# Edits to a minibinder against a Phocaeicola peptidase

The target is a clostripain-related cysteine peptidase from Phocaeicola.

Target sequence: MDLRIIYILFDDCYMSSLEAAYDLRHVTRHLIACPTEIMVYGMPYSHIGEYLLAENPDYSAICQTFYQFYSSYTYPYGTIAVTDCSRLDELALLMKDIHSRYSLDDSQTASIQRMDGYSPVIFYDFGDYVRALCGNDAEQLTQFETLLEQVVPYKAHTEKYFTAARGPLPIEHYSGITTSAPSTNSLASSYSQTSWYLATH

Starting binder, which serves as the first reference: MEEFIKLVKRRRRVTYKDKWELVEFPKRFSELLLEGLDIDEIIKKFAEENDEVIEEGDVIVIRARLDDDEYHMIIVRLKG

Predicted starting complex, target first:
Amino acid sequence: MDLRIIYILFDDCYMSSLEAAYDLRHVTRHLIACPTEIMVYGMPYSHIGEYLLAENPDYSAICQTFYQFYSSYTYPYGTIAVTDCSRLDELALLMKDIHSRYSLDDSQTASIQRMDGYSPVIFYDFGDYVRALCGNDAEQLTQFETLLEQVVPYKAHTEKYFTAARGPLPIEHYSGITTSAPSTNSLASSYSQTSWYLATH
Amino acid sequence: MEEFIKLVKRRRRVTYKDKWELVEFPKRFSELLLEGLDIDEIIKKFAEENDEVIEEGDVIVIRARLDDDEYHMIIVRLKG
């Protein structure tokens, strides 16, 4: 399929997720979104607009400028990522293999970087989830991390992100994209019906 | 630039209870493409559903309605 859309930007909370990105893989080359809540100010269009509107969008500048804006903002909380959706089928095949070899121990879920303020958590950092799955399998982790850098080639985050429910929370691990795979929240109960789940299991 | 900035500075509101409904929006976009609609037809469908759709050069701005007082902002960049 020849893609007519080169990027879709969601100025909205939580849209940088594997479950959303996978559904868009035949629609757009790039997804620009946030894995966490977004402050009311949203995307700083007056600062990133020139990079969004350039003949060839400058995704690195978008992420760096977003970070610079929010780092100096009164409420210095912002996350952003750019996903190359053309690599998502390859990632899904790798995740199917990883899921065939490993399962998450329930005790490990609490150590995975949360990206929301829900109880229980809905959105977990995807990279951190896979590291918990693979454990000490350094070879497969290297394979995964190499692919993940290609799937999310541009990203940025402030030291903390904001949640309405819990206030600011730390970001210690950041892949720029989330999954609900480890979630037990009833709001994520449709996870097993997503195309991403079906492609990765 | 100045018209783009005016367009995207609209107010938006986010609710946490409807997170999985937001994932349905990308799926709907993809399903329409797979049904054979081109981008212009898809944008027309969103406009018919009371979404605000504005085209400016290679950029389409959609203010997608989730309910009576809830929206999210989507920017679609077309290949030139």

All structures and binding effects described here are computed, and none has been measured.

(1) Compared with the reference, the binder carrying Lys79→Arg shows no change in predicted affinity. In this loop near the binder's C-terminus, lysine forms a salt bridge with target Asp2. Arginine only rests against Asp2, but adds a hydrogen bond to the backbone of target Leu3. Both keep a main-chain hydrogen bond to target Arg4, which may matter more than either side chain.

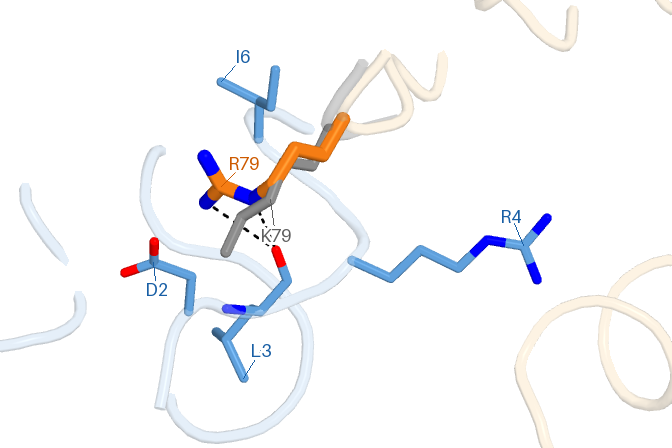
Lys79→Arg beside target Asp2, Leu3, Arg4 and Ile6, with the old side chain in gray, the new one in orange and target residues in blue. Throughout, dashed lines are the polar contacts of just the one model drawn; the text follows the consensus of the predictions, so the two can differ.

(2) The His72→Tyr, Met73→Leu mutant is set against the reference, and its modelled binding is indistinguishable. Both positions lie in the binder's third strand. Tyrosine touches target Asp12 but lacks the histidine's hydrogen bond to it. Leucine keeps the main-chain pairing with target Asp11 and adds a backbone hydrogen bond to Asp12, so the loss and gain may cancel.

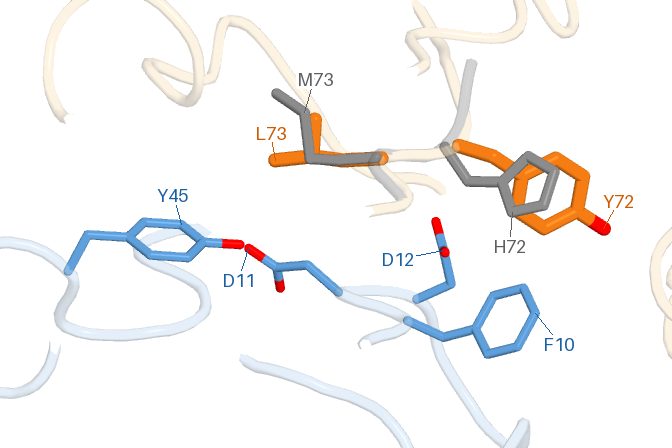
His72→Tyr and Met73→Leu with target Phe10, Asp11, Asp12 and Tyr45.

(3) Grafting Gly80→Arg onto the reference leaves its predicted grip on the target unchanged. Neither residue makes a lasting target contact from the binder's last position, so the added charge apparently has no partner.

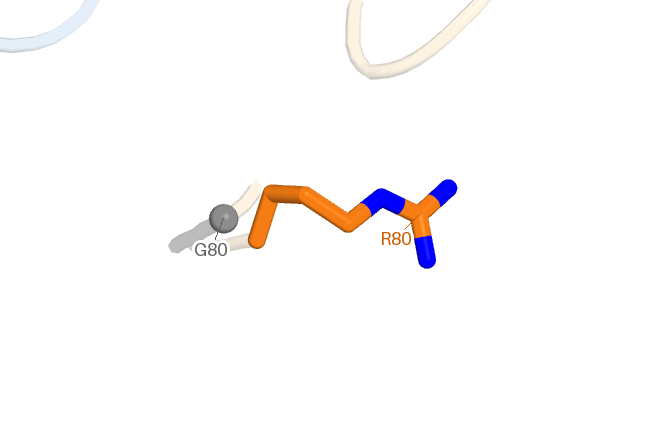
Gly80→Arg, with no target residue near enough to be drawn.

(4) Ser30→His renders the binder no more or less sticky in the model. Serine, in the second helix, hydrogen-bonds to the backbone of target Asp23, whereas histidine simply leans on that residue. The pose shifts, and binder Lys19 and Trp20 give up some packing. The reference remains the starting design.

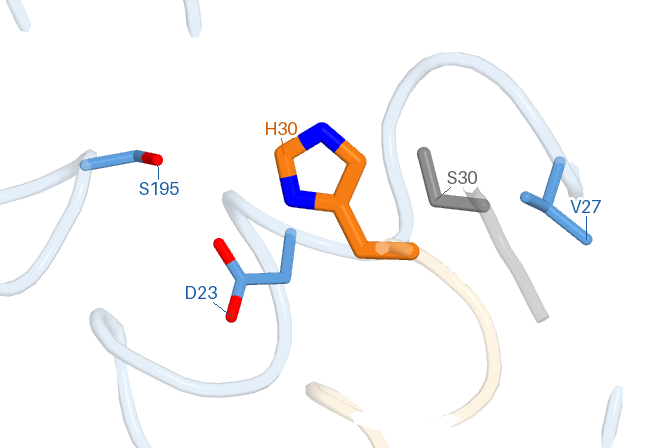
Ser30→His near target Asp23, Val27 and Ser195.

(5) Relative to the reference, the binder carrying Tyr16→Phe and Val76→Ile shows a gain in predicted affinity. Phe16, in the second helix, keeps the tyrosine's contacts with target Tyr14 and Tyr118 and also reaches Phe123. Removing the hydroxyl plausibly suits this aromatic patch. Ile76, in the third strand, meets target Ile5 as valine does, with slightly more nonpolar bulk. Neither edit is tested alone, and both enter the new reference.

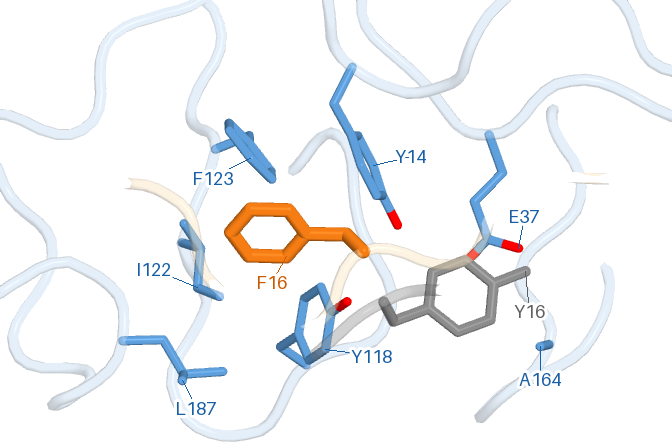
Tyr16→Phe among target Tyr14, Tyr118, Ile122 and Phe123.

(6) The Lys9→Ser mutant is compared with this reference, and its computed binding is about the same. Position 9 lies in the loop after the first helix. In this pose neither side chain holds on to the target, so shortening it appears to cost nothing.

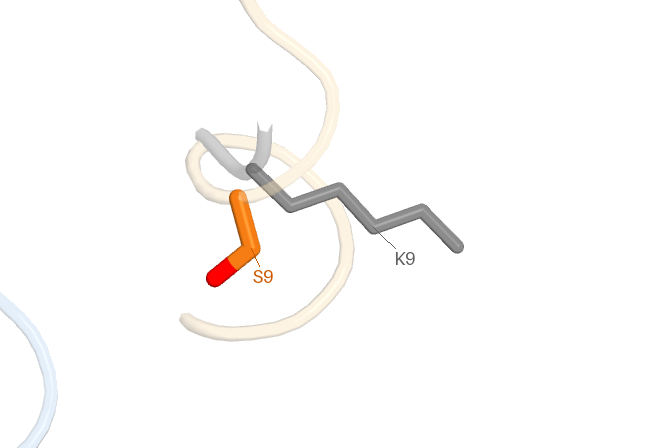
Lys9→Ser, with no target residue within drawing range.

(7) Introducing Val23→Asn leaves the reference's modelled grip unchanged. From the second helix, valine only grazes target Glu19 and Asp23. Asparagine also brushes target Ser17, Ala20 and Thr194, but its amide finds no hydrogen-bond partner on the target, which may be why the wider reach brings no benefit.

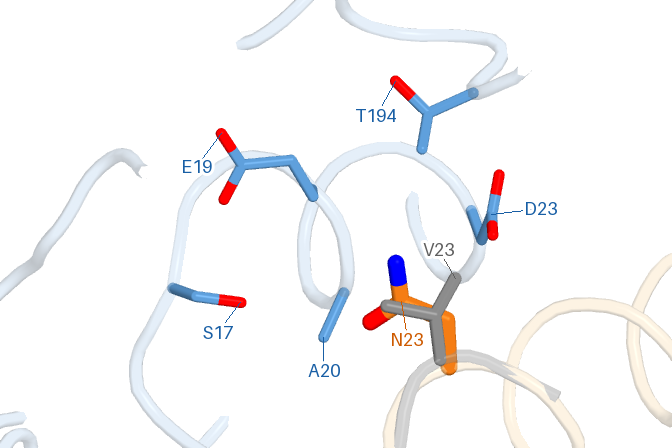
Val23→Asn near target Ser17, Glu19, Ala20, Asp23 and Thr194.

(8) Trp20→His is predicted to make the binder neither more nor less sticky. In the current reference, this second-helix tryptophan lies against target Ser190. With histidine, a backbone hydrogen bond to Ser190 replaces that contact. The large indole ring seems dispensable in this pose.

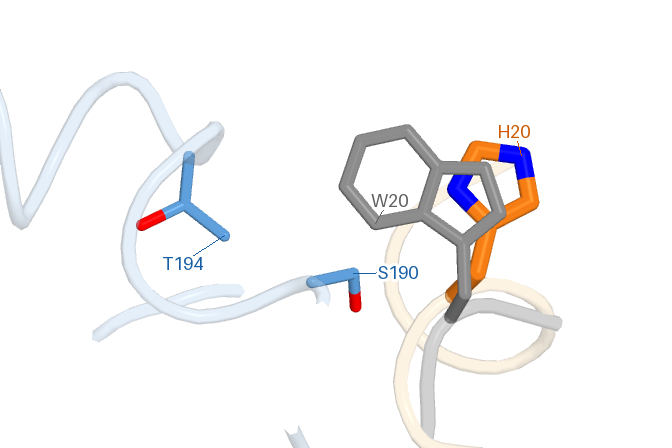
Trp20→His beside target Ser190 and Thr194.

(9) Compared with the reference, the binder carrying Pro26→Leu shows a loss of predicted affinity. Proline sits within the second helix, against target Met15, Ala20 and Leu24. Leucine keeps only Leu24 and picks up Phe10. The pose shifts, parting binder Phe16 from target Tyr118 and binder Leu22 from target Met15. Since leucine is also nonpolar, proline's compact ring or its effect on the helix's shape probably matters. Proline stays.

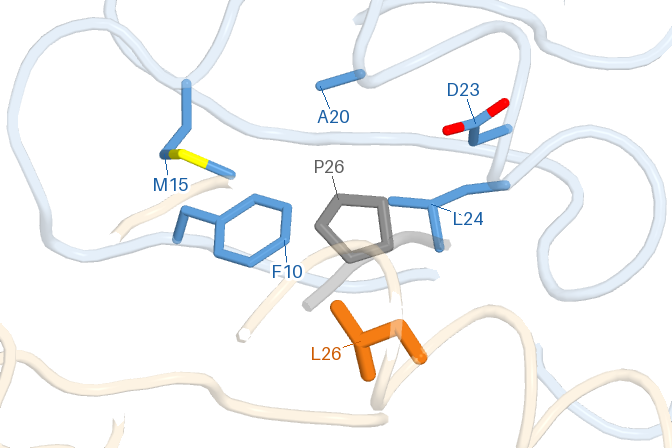
Pro26→Leu among target Phe10, Met15, Ala20, Asp23 and Leu24.

(10) The Pro26→Asp, Leu78→Ala mutant is set against the reference, and its modelled binding is far inferior. Aspartate places a carboxylate against nonpolar target Phe10 and Met15, close to the like charge of target Asp12. Binder Phe25 and Phe29 also lose hydrophobic contacts. Position 78, in the third strand, hardly meets the target as leucine or alanine. Aspartate is the likelier cause, although the pair is not separated, and neither edit is kept.

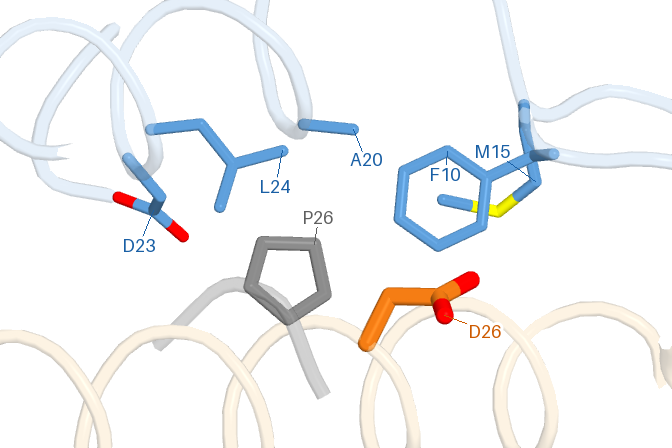
Pro26→Asp among target Phe10, Met15, Ala20, Asp23 and Leu24.

(11) Grafting Lys19→Leu and Lys79→Ala onto the reference improves its predicted grip. Lys19, in the second helix, forms a salt bridge with target Glu19 and touches Phe123. Leucine instead nestles against target Glu19, Ala188 and Tyr191 and makes a main-chain hydrogen bond with Leu187. Ala79 gives up the salt bridge to target Asp2 but retains the backbone bond to Arg4. Nonpolar packing may therefore be worth more here than the two ion pairs, though the gain cannot be assigned to one edit. Both are carried forward.

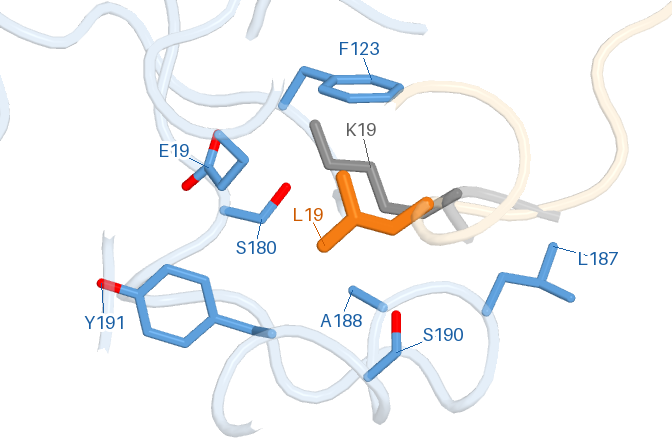
Lys19→Leu with target Glu19, Phe123, Leu187, Ala188 and Tyr191.

(12) Together, Leu22→Ile and Pro26→Lys render the binder much less sticky in the model. Both lie in the second helix. Leu22 touches target Tyr14, Met15 and Phe123, while the β-branched isoleucine reaches only Met15. Lysine loses the proline's contact with target Leu24 and brings a charge to a largely nonpolar site. Either edit could be responsible, but the result fits a preference for proline at position 26. The reference is retained.

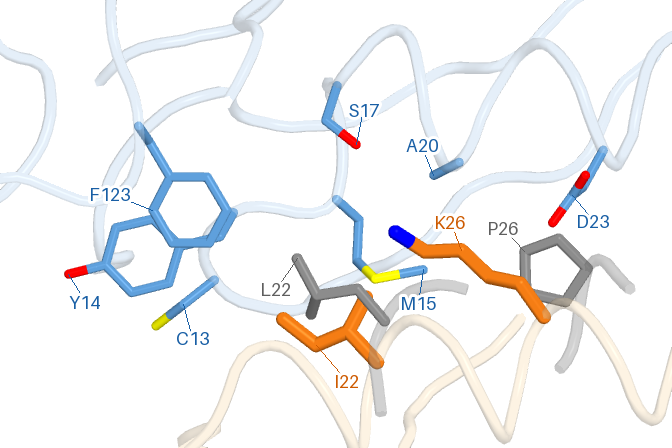
Leu22→Ile and Pro26→Lys near target Tyr14, Met15, Ala20 and Phe123.

(13) Relative to the current reference, the binder carrying Ser30→His shows a gain in predicted affinity. Serine now only skims target Asp23 and Val27, whereas the histidine ring settles on target Ile5 and Val27. The pose shifts as well: binder Phe4 leaves target Tyr45 for Phe162, Ala164 and Arg166. The same edit is neutral in mutant 4, so its value evidently depends on the intervening edits, perhaps because serine no longer has a hydrogen bond to lose. This mutant becomes the reference.

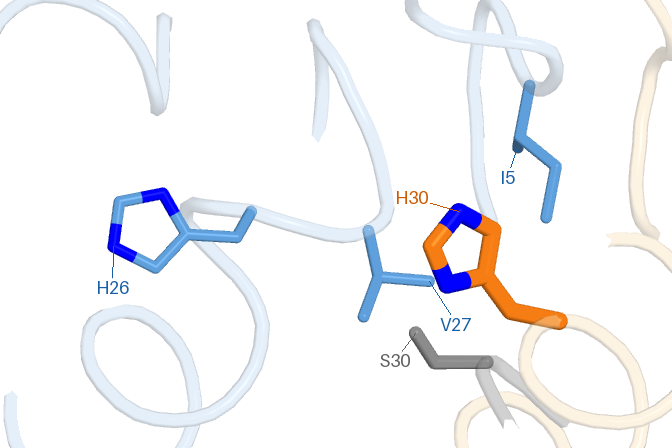
Ser30→His near target Ile5, His26 and Val27, with the old binder laid onto the new pose.

(14) The Met73→Lys, Ala79→Arg mutant is compared with the reference, and its computed binding is indistinguishable. Lys73 adds a contact with target Tyr45, and Arg79 a hydrogen bond to the backbone of target Leu3. Their main-chain bonds to target Asp11 and Arg4 persist. As in mutants 1 and 2, these positions seem to work mainly through the backbone.

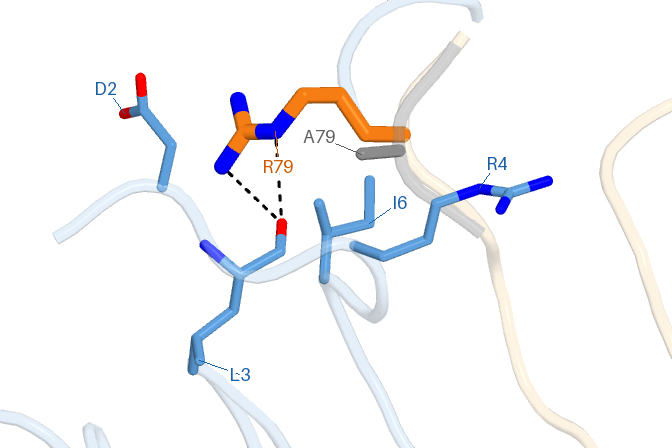
Ala79→Arg beside target Asp2, Leu3, Arg4 and Ile6.

(15) Introducing Leu19→Ala and Lys27→Gly greatly loosens the reference's predicted grip. In the current pose, Leu19 lies on target Met15 and Phe123, and Lys27 on target Leu24. Alanine touches only target Ile122, while glycine has no lasting contact and may also destabilize the second helix. The pose shifts, and binder Phe4 leaves the patch around target Phe162. Either truncation could contribute, and neither is kept.

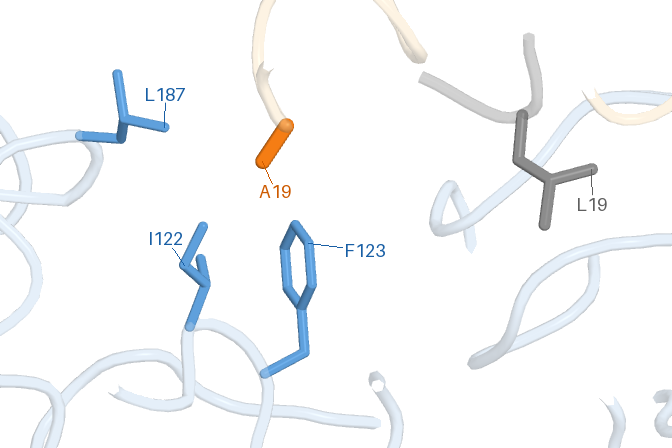
Leu19→Ala near target Ile122, Phe123 and Leu187, with the old binder laid onto the new pose.

(16) Ile75→Val leaves the binder about as sticky as before in the model. The shorter side chain in the third strand no longer reaches target Tyr45, but its packing and main-chain pairing with target Leu9 remain and appear sufficient. The reference keeps isoleucine.

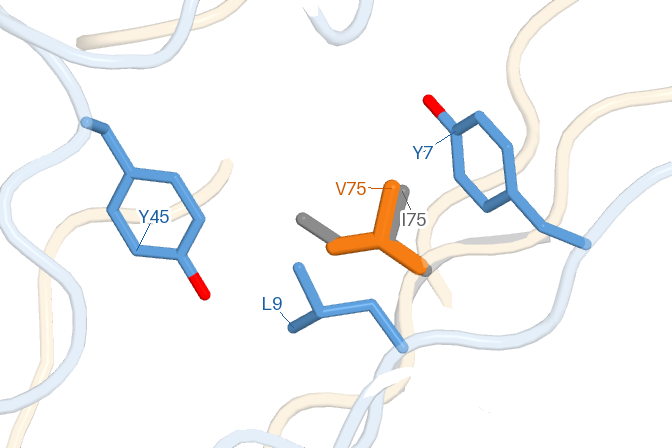
Ile75→Val beside target Tyr7, Leu9 and Tyr45.

(17) Compared with the reference, the binder carrying Lys9→Ser shows a large loss of predicted affinity. Lys9 now forms a salt bridge with target Asp11, lies along target Ile38 and Val40, and pairs its main chain with Ile38. Serine keeps none of these contacts, and the pose shifts, drawing binder Phe4 away from target Phe162, Ala164 and Arg166. The contrast with mutant 6 suggests that this lysine matters only once the pose brings its loop onto the target.

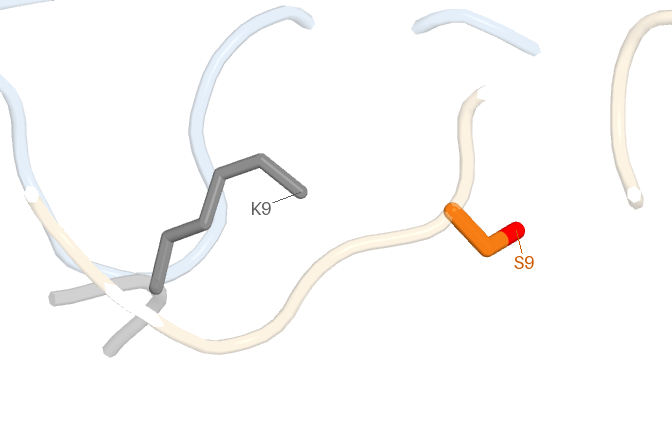
Lys9→Ser with the old binder laid onto the new pose and no target residue close enough to be drawn.

The best design overall is mutant 13, which carries Tyr16→Phe, Lys19→Leu, Ser30→His, Val76→Ile and Lys79→Ala. It is predicted to bind far better than the starting design, and its interface is modelled with confidence.

Final sequence: MEEFIKLVKRRRRVTFKDLWELVEFPKRFHELLLEGLDIDEIIKKFAEENDEVIEEGDVIVIRARLDDDEYHMIIIRLAG

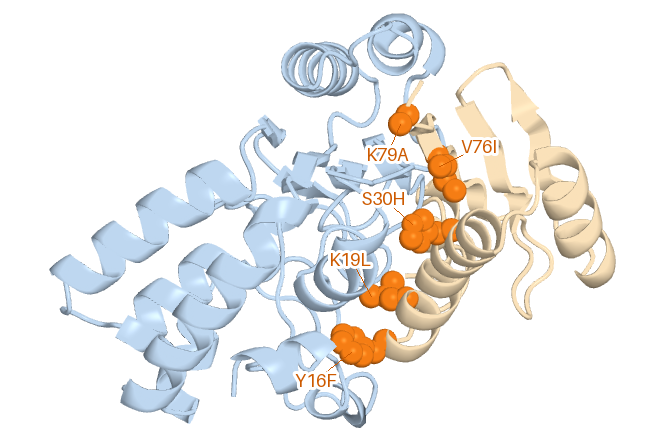
The whole final complex, with the target in pale blue, the binder in pale orange and the side chains that differ from the start as orange spheres.

The predictions favor a binder whose third strand and following loop pair with the target's backbone, through positions 73, 75, 77 and 79, along target Arg4 to Asp11. Side chains at 73 and 79 can vary. Branched nonpolar residues suit 75 and 76, which face target Leu9 and Ile5.

On the second helix, the models favor mostly nonpolar packing. Phe16 ends up against target Phe123, Ala188 and Tyr191, Leu19 and Leu22 cover target Met15, and His30 rests on target Ile5 and Val27. Proline is preferred at 26, where it finally meets target Ile8 and Phe10. Nearer the N-terminus, the favored pose places aromatic Phe4 by target Phe162 and the long, positive Lys9 at target Asp11.

The changes predicted to weaken binding are replacing Pro26, whether with leucine or, alongside other edits, a charged residue, trimming positions 19 and 27 together, and shortening Lys9 once it is engaged. Because the effects at positions 9 and 30 depend on the rest of the binder, a neutral edit deserves another look whenever the pose changes.